A nanobody against a DUF4312 family protein

The target was a DUF4312 family protein from Bacillota, possibly a single domain of it. The site was a surface of beta strands with a neighbouring helix and loops.

Target sequence: MYKELKHTLSLRGTGESKERAFNDVFSQIKPLVAKTFSNIVLQIEPQEVEVVSAIETSYTEKFLGILFPRKRIRYDIAVNITVRLRMIDMTEIQFEKRNEELSTVQRVLRMQ

Starting nanobody (VHH): EVQLVESGGGLVQAGGSLRLSCVASGIPIRRFTFAWYRQPPGNERDWVATISKVDTVYADSVKGRFTVSRDNAKNTLYLQMNSLEPEDTATYYCWDVLNQIWGQGTLVTVSS

Computed backbone of the complex, before any changes:
């Protein structure tokens, strides 16, 4: 039932600051693990972070296409994150199947 | 644009072997994490294996029977499936973990 495994995720993050780009990455870890495994996840422990790409992009943003230009900065990162997962594997649990059917007589008596 | 194209699926008798291929374009497979999933008829997609830059991790149900590898020169992932069982019948998908892109799938049918 209880399982531990080491798993590596690849994630992209973006933001107007470096901190926001990394927080964007970290916010995706739990949903991605839930999508990857059908198990109940008890704990996700980050072990290693490898930055695969890190790009700072400067661009000009104009209001109404031509007015009030603003210089903006965007950070884009791609990372590999290795996590230790602690989980409950429910796939080996055998549920006992039961039907609760009442006879016609039993149903009539309970309606009274 | 990232694209994944699986191939190599087919009909095989129980105990047999089959090798699936996933050709990637638009992303180098060497540096990023990819996964194999399978979807049995009428069921959800189940995780099969994940290959990263540093390791390969397998689901317990396939461990010892399935092997993931990559050919960086062909930008291709492989899934070698040995000792196939009828419960391995499914559509097999490769998944680009970084971009969250699925291939079209390739059907594997294992007859008893």
């Amino acid at each position: 039932m209880y399982k531990e495994l080491k798993h590596t995720l690849s994630l992209r993050g973006t933001g107007e600051s470096k901190e926001r780009a990394f927080n964007d990455v970290f916010s995706q870890i739990k949903p991605l693990v839930a999508k990857t495994f059908s198990n109940i996840v008890l704990q996700i422990e980050p072990q290693e972070v490898e930055v695969v790409s890190a790009i700072e992009t400067s661009y000009t943003e104009k209001f109404l296409g031509i007015l009030f230009p603003r210089k903006r900065i965007r950070y884009d990162i791609a990372v590999n994150i290795t996590v230790r997962l602690r989980m409950i594997d429910m796939t080996e649990i055998q549920f006992e199947k039961r039907n609760e059917e009442l006879s016609t007589v039993q149903r009539v008596l309970r309606m009274q | 644009e990232v694209q994944l194209v699986e191939s190599g699926g087919g009909l095989v008798q129980a105990g047999g072997s089959l090798r699936l291929s996933c050709v990637a374009s638009g992303i180098p497979i060497r540096r990023f994490t990819f996964a194999w999933y399978r979807q049995p008829p009428g069921n959800e997609r189940d995780w099969v294996a994940t290959i990263s830059k540093v390791d390969t991790v397998y689901a317990d149900s396939v461990k010892g029977r399935f092997t993931v590898s990559r050919d960086n020169a062909k930008n291709t992932l492989y899934l070698q499936m040995n000792s196939l069982e009828p419960e391995d019948t499914a559509t097999y998908y490769c998944w680009d973990v970084l971009n969250q892109i699925w291939g079209q799938g390739t059907l594997v049918t294992v007859s008893s």

Structures and binding changes alike were computed, and none was measured in the lab. Residues were numbered sequentially along each chain, with no antibody numbering scheme. A script chose the mutations, and each mutant was built on the current lead and compared with it. The first lead was the starting nanobody, which could not be placed reliably on the target.

The first mutant changed R to E at position 31 in CDR1 and V to F at position 97 in CDR3, which greatly boosted predicted binding. A well-defined complex appeared. The binder's E31 lay against the target's V52 and made a backbone hydrogen bond to its N80, while the F97 ring rested among the target's H7, L9, S10, L32 and T36. The larger side chain may have filled the space between strand and helix, though the charge reversal could also have mattered. Both mutations were carried forward in the new lead.

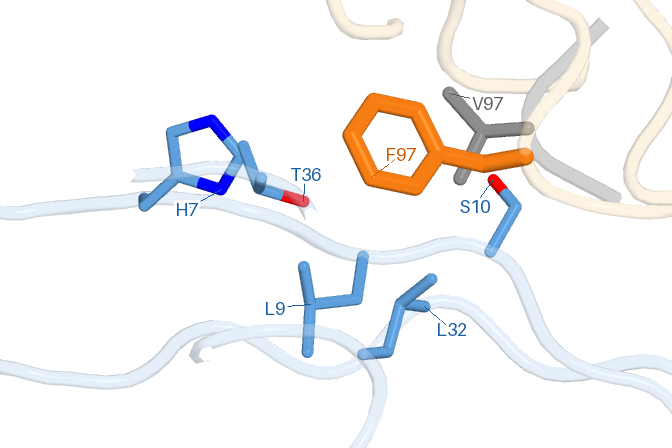
V to F at position 97 beside the target's H7, L9, S10, L32 and T36, with the old side chain gray, the new one orange and target residues blue. Only one of the repeated predictions is pictured each time, with dashes for its possible hydrogen bonds; the discussion ignores those that don't recur across predictions.

V to T at position 57 in CDR2, with L to I at position 98 in CDR3, gave a loss of predicted affinity. V57 had only grazed the target's L5 and K6, and threonine sat against L5. Isoleucine touched the same target residues as leucine: S10, L11 and R12. The contacts did not explain the loss, and neither mutation was kept.

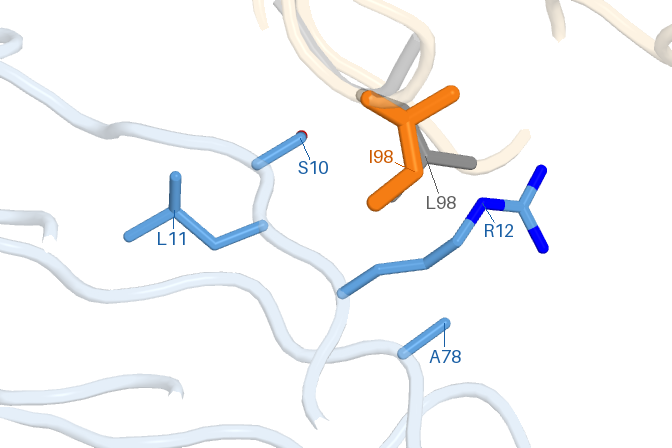
L to I at position 98, with the target's S10, L11, R12 and A78.

With F to E at position 97 and L to F at position 98, the nanobody was modelled as a much looser binder than the current lead. It no longer had a dependable pose. The pair put a charge where a ring had met the target's L9 and L32, and a bulky ring where leucine had lain along its S10 to R12. Either could have disturbed the fit.

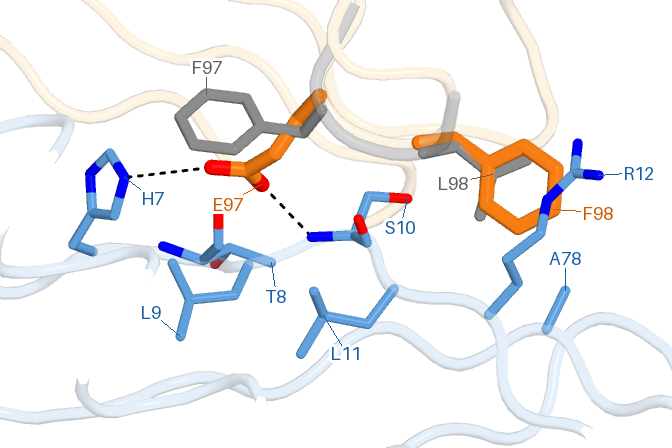
F to E at position 97 and L to F at position 98, along the target's H7 to R12 and A78.

The mutant with F to V at position 32 in CDR1 and L to S at position 98 ranked far lower for predicted binding. Its placement was uncertain. In the lead, F32 covered the target's S10, V52 and A78, and L98 also touched S10. Shrinking both probably removed too much nonpolar surface from this patch.

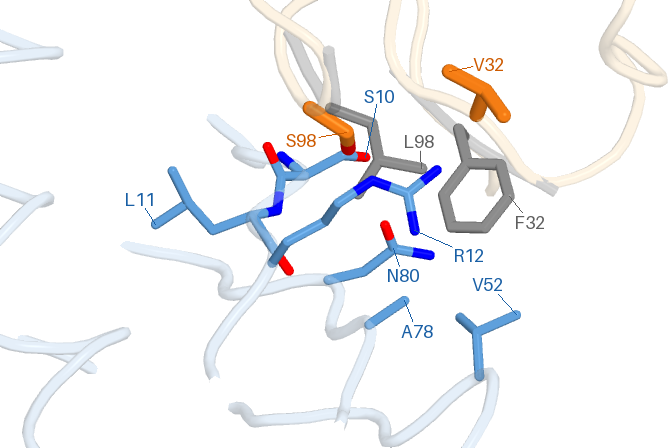
F to V at position 32 and L to S at position 98, overlaid on the lead's pose near the target's S10, R12, V52 and A78.

For F to Y at position 32 with T to V at position 50 in CDR2, computed binding suffered badly. No clear complex emerged. Tyrosine added a hydroxyl to a ring that had faced the target's nonpolar V52 and A78, and valine lacked the hydroxyl with which T50 could hydrogen-bond to the target's H7. The two effects could not be separated.

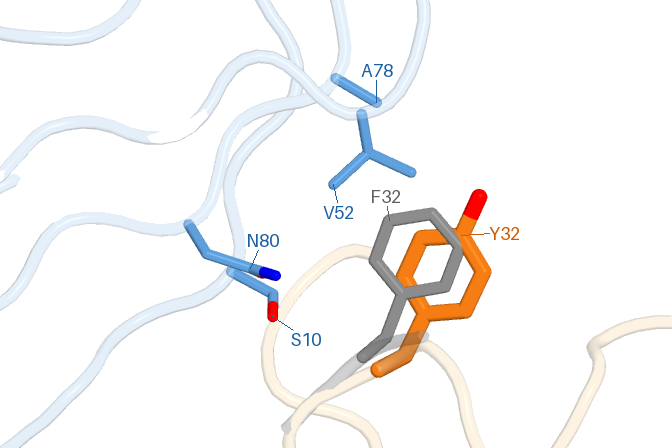
F to Y at position 32, overlaid on the lead's pose near the target's S10, V52, A78 and N80.

Changing L to D at position 98 and Q to L at position 100, both in CDR3, sharply decreased predicted affinity. The pose became unreliable. Q100 had only skimmed the target's L11, Q28 and L32, so suspicion fell more on trading the well-seated L98 for a short, charged side chain.

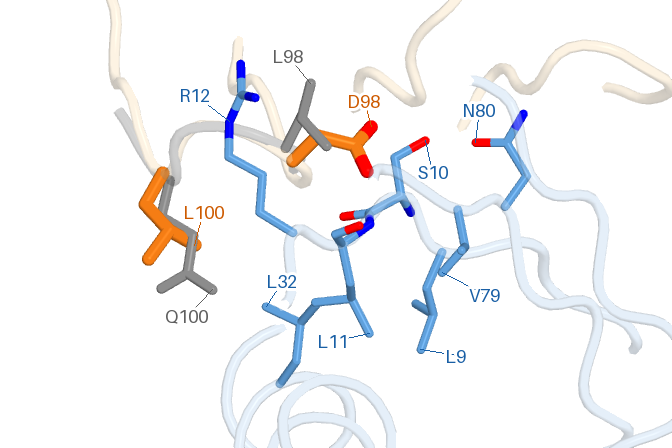
L to D at position 98 and Q to L at position 100, overlaid on the lead's pose near the target's S10, L11, R12 and L32.

Introduced into the current lead, S to D at position 52 in CDR2 and F to M at position 97 severely impaired predicted binding. The mutant found no settled position. The binder's small S52 had sat against the target's T8, where a carboxylate may have been hard to accommodate. Methionine stayed hydrophobic but gave up the flat ring that had met the target's strand and helix.

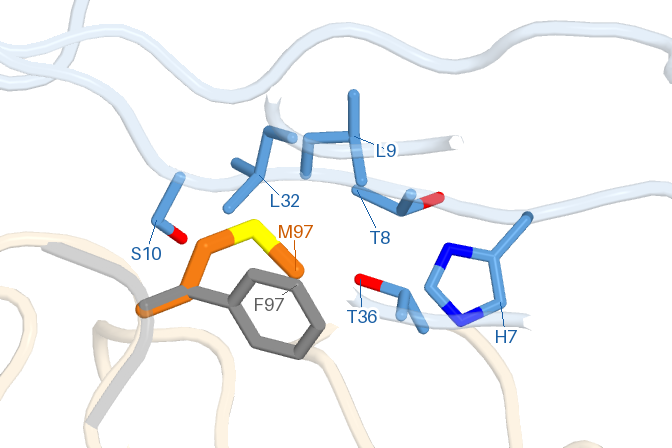
F to M at position 97, overlaid on the lead's pose among the target's H7, L9, S10, L32 and T36.

L to R at position 98 with Q to Y at position 100 brought a large loss of predicted affinity. Again the complex was poorly defined. Arginine would have placed a positive charge beside the target's R12, and tyrosine added bulk where glutamine had made little contact.

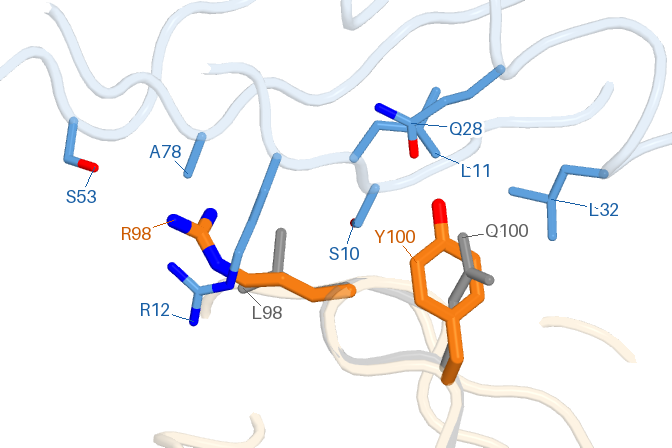
L to R at position 98 and Q to Y at position 100, overlaid on the lead's pose near the target's L11, R12, Q28 and L32.

With T to I at position 50 and F to E at position 97, the nanobody was predicted to bind more tightly than the current lead. I50 stayed against the target's H7 without threonine's hydrogen bond. E97 gave up the ring's contacts with the target's H7 and T36, still lay along L9 and L32, and hydrogen-bonded to the backbone of S10. Glutamate can do both jobs, having a short nonpolar stem and a polar tip. Elsewhere, framework W47 took over from the binder's Y37 in bonding to the backbone of the target's T36, and the binder's K53 stopped resting on the target's E50.

Neither mutation could be credited alone. Still, the result suggested that the earlier E97 mutant had been hurt by its F98, or by lacking I50. This mutant became the current lead, carrying E31, I50 and E97.

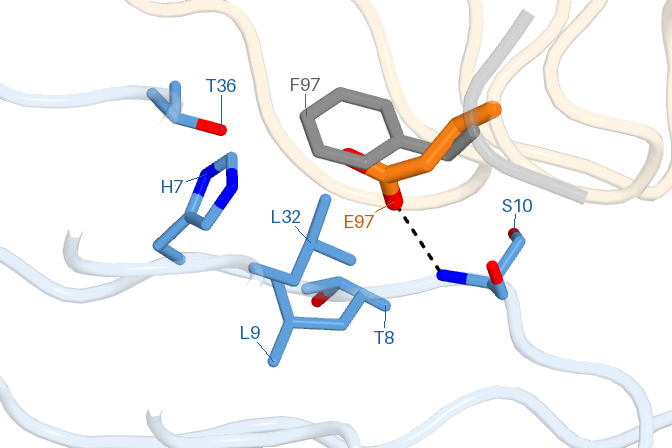
F to E at position 97, with the target's H7, T8, L9, S10, L32 and T36.

The mutant with T to S at position 33 in CDR1 and L to I at position 98 ranked lower for predicted binding. Serine preserved threonine's hydrogen bonds to the target's S10 and the backbone of its T8. Isoleucine kept leucine's neighbours, which in this lead included the target's A78. The visible loss lay farther off, where the binder's W47 let go of the target's T36. Both mutants with I98 had now slipped, hinting that the side chain's branching mattered.

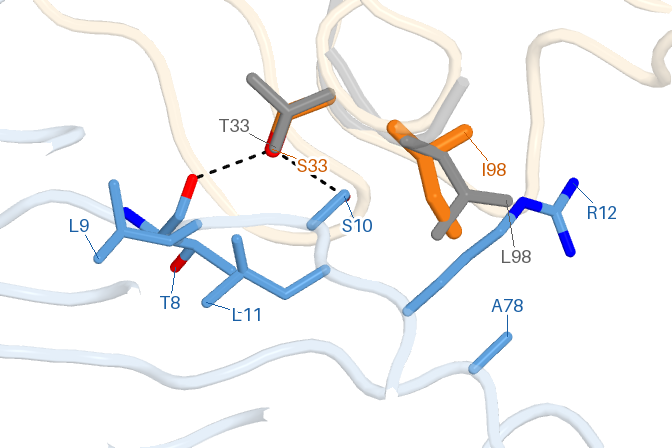
T to S at position 33 and L to I at position 98, with the target's T8 to R12 and A78.

For F to P at position 32 with L to N at position 98, modelled binding fell steeply. No trustworthy pose remained. Both original side chains had rested on the target's S10 and A78, and the replacements probably left that patch poorly covered. Proline may also have distorted the backbone next to the hydrogen-bonding T33.

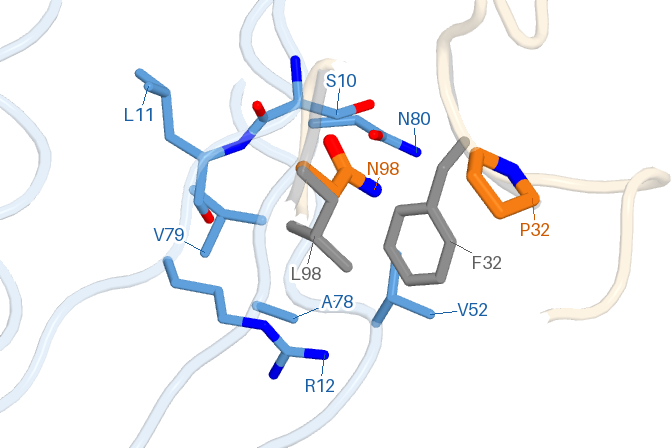
F to P at position 32 and L to N at position 98, overlaid on the lead's pose near the target's S10, R12, V52 and A78.

Changing E to D at position 31 and L to E at position 98 greatly decreased predicted affinity. The binder's position was left in doubt. Aspartate shortened the side chain that had reached the target's V52, while keeping a negative charge that had sat near its E50. E98 might in principle have paired with the target's R12, but no benefit was evident.

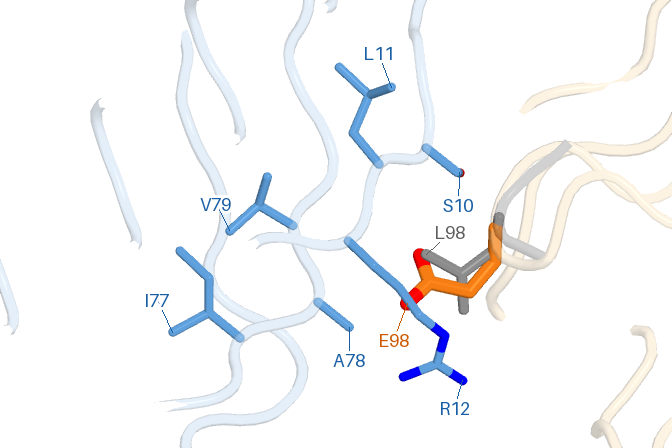
L to E at position 98, overlaid on the lead's pose near the target's S10, L11, R12 and A78.

Placed in the current lead, T to I at position 33 and S to T at position 52 heavily impaired predicted binding. The mutant could not be positioned with confidence. Isoleucine had no hydroxyl to continue T33's side-chain bonding with the target's T8 to S10 stretch, and the extra methyl at position 52 may have crowded the target's T8.

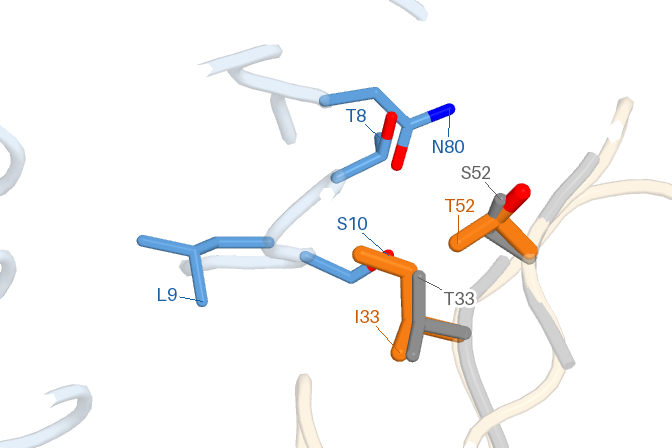
T to I at position 33 and S to T at position 52, overlaid on the lead's pose near the target's T8, L9, S10 and N80.

V to S at position 57 with N to M at position 99 in CDR3 left predicted affinity about level. Serine only brushed the target's L5, which valine had leaned on, and methionine lay against the target's R12 where asparagine had hydrogen-bonded. The binder's D55 gained a hydrogen bond to the target's T8, while W47 lost its hold on the target's T36. These shifts may have balanced out, and they suggested that the W47 contact was not essential. The lead stayed unchanged.

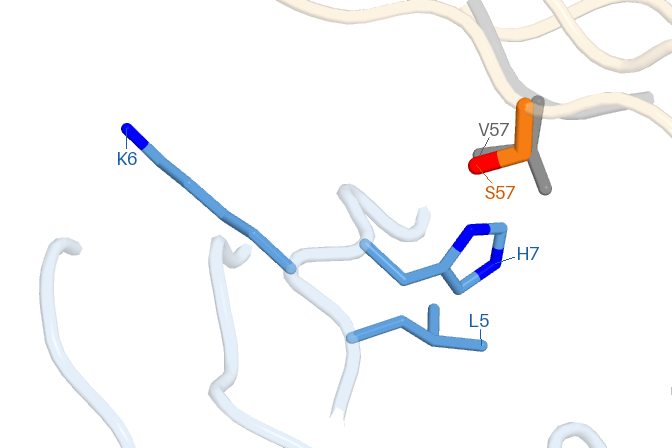
V to S at position 57, with the target's L5, K6 and H7.

With E to K at position 31 and E to V at position 97, the nanobody was computed to be a far looser binder. Like the starting design, it had a positive residue at 31, valine at 97 and no convincing pose. Valine's side chain could not replace the hydrogen bond to the backbone of the target's S10. Lysine removed a possible repulsion with the target's E50, but that did not rescue the pair.

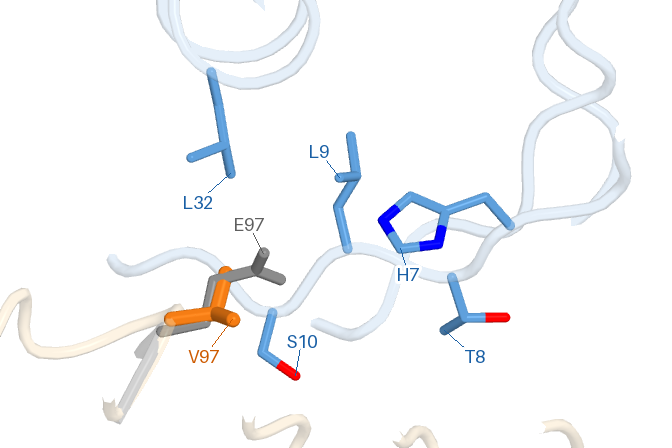
E to V at position 97, overlaid on the lead's pose near the target's H7 to S10 and L32.

The mutant with E to H at position 97 and L to I at position 98 ranked far lower for predicted binding. Its pose was uncertain, whereas the earlier I98 mutants had kept theirs. This suggested that histidine added to the damage, perhaps by reproducing neither glutamate's bond to the target's S10 nor phenylalanine's nonpolar fit.

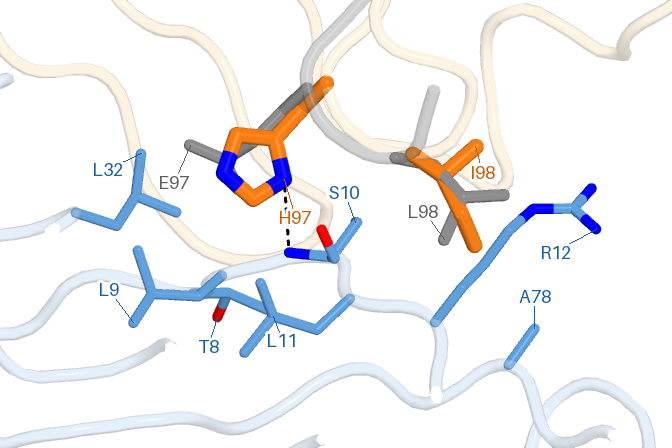
E to H at position 97 and L to I at position 98, with the target's T8 to R12, L32 and A78.

For T to N at position 33 with D to L at position 55 in CDR2, predicted binding was much weaker. N33 kept two of threonine's links, to the backbone of the target's T8 and from its own backbone to S10, but lost the side-chain hydrogen bond to S10. L55 settled against the target's K6, which aspartate had hardly reached, and W47 no longer rested on the target's T36. The missing S10 bond was a plausible cause, though losing the negative charge near the target's K6 could also have counted.

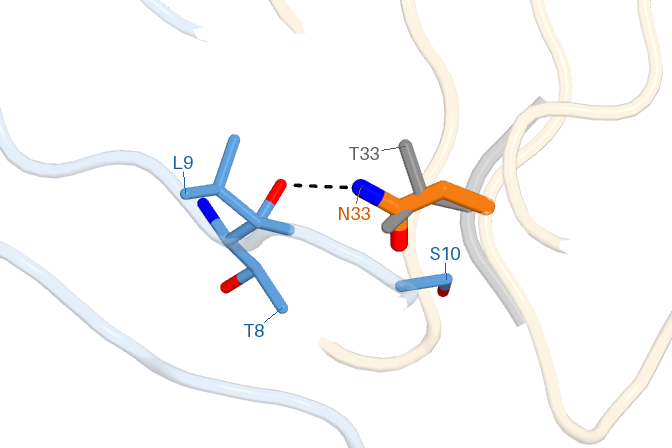
T to N at position 33, with the target's T8, L9 and S10.

Changing S to T at position 52 and L to F at position 98 decreased predicted affinity by a wide margin. T52 still touched the target's T8, and F98 still touched its S10, L11, R12 and A78. The binder's K53 came to rest on the target's E50, and W47 parted from the target's T36. These contacts did not account for so large a drop, although each mutation had already appeared in another poor mutant.

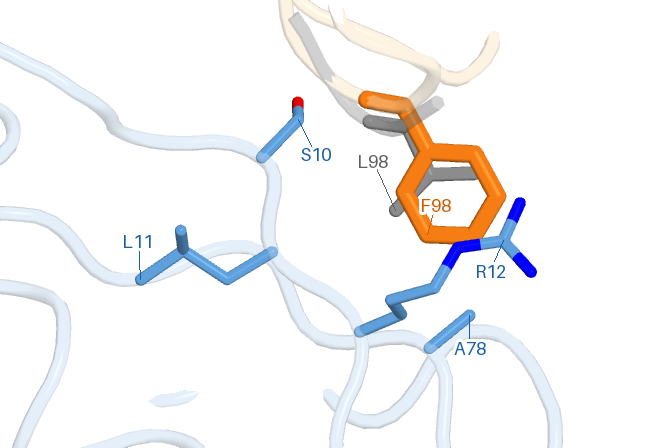
L to F at position 98, with the target's S10, L11, R12 and A78.

Made in the current lead, E to F at position 31 and N to S at position 99 impaired predicted binding. F31 kept the contact with the target's V52 and the backbone bond to its N80, and removed the like charge near its E50. The shorter S99 lost the hydrogen bond to the target's R12 and scarcely reached it, and W47 no longer lay against the target's T36. Unlike M99, serine offered little in place of the R12 bond, which may have contributed.

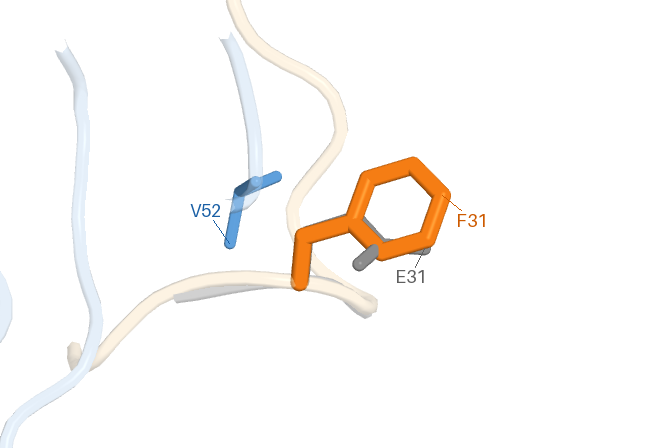
E to F at position 31, with the target's V52.

The best design overall was the lead with R to E at position 31, T to I at position 50 and V to E at position 97. It had a confidently modelled interface and was predicted to bind far better than the starting nanobody.

Final sequence: EVQLVESGGGLVQAGGSLRLSCVASGIPIREFTFAWYRQPPGNERDWVAIISKVDTVYADSVKGRFTVSRDNAKNTLYLQMNSLEPEDTATYYCWDELNQIWGQGTLVTVSS

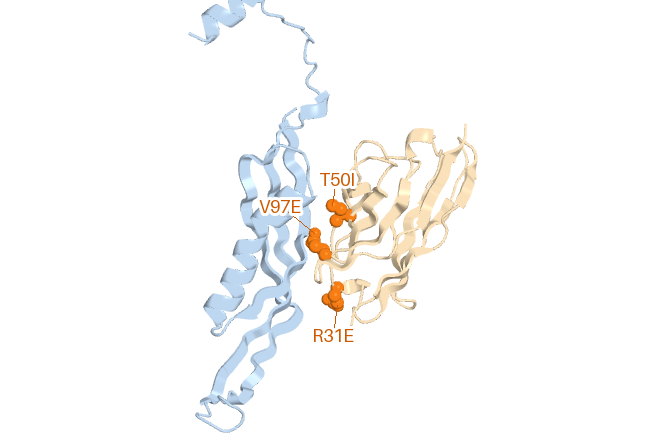
The final complex, with the target pale blue, the binder pale orange and the side chains that differ from the start as orange spheres.

The predictions favored a binder that gripped the target's strand around S10 with both hydrogen bonds and nonpolar side chains. T33 bonded to the target's T8 and S10, while F32 and L98 covered S10 and A78, reaching V52 and R12 respectively. Every mutant that altered one of these three lost ground, though always with a second mutation present. Position 97 did best as glutamate, lying on the target's L9 and L32 and bonding to the S10 backbone, paired with isoleucine at 50 against the target's H7. Phenylalanine at 97 also served, with threonine at 50.

Around this core, the predictions favored a small serine at 52 against the target's T8, glutamate at 31 despite the target's nearby E50, and a side chain at 99 able to reach the target's R12. Position 57 appeared more forgiving. The binder's K53 and framework D60 formed salt bridges with the target's E50 and K3, and W47 met its T36 and F37, but these positions were never mutated. The changes to avoid were anything other than leucine at 98, even isoleucine; altering the ring at 32 or the threonine at 33; enlarging 52; and pairing a positive residue at 31 with valine at 97.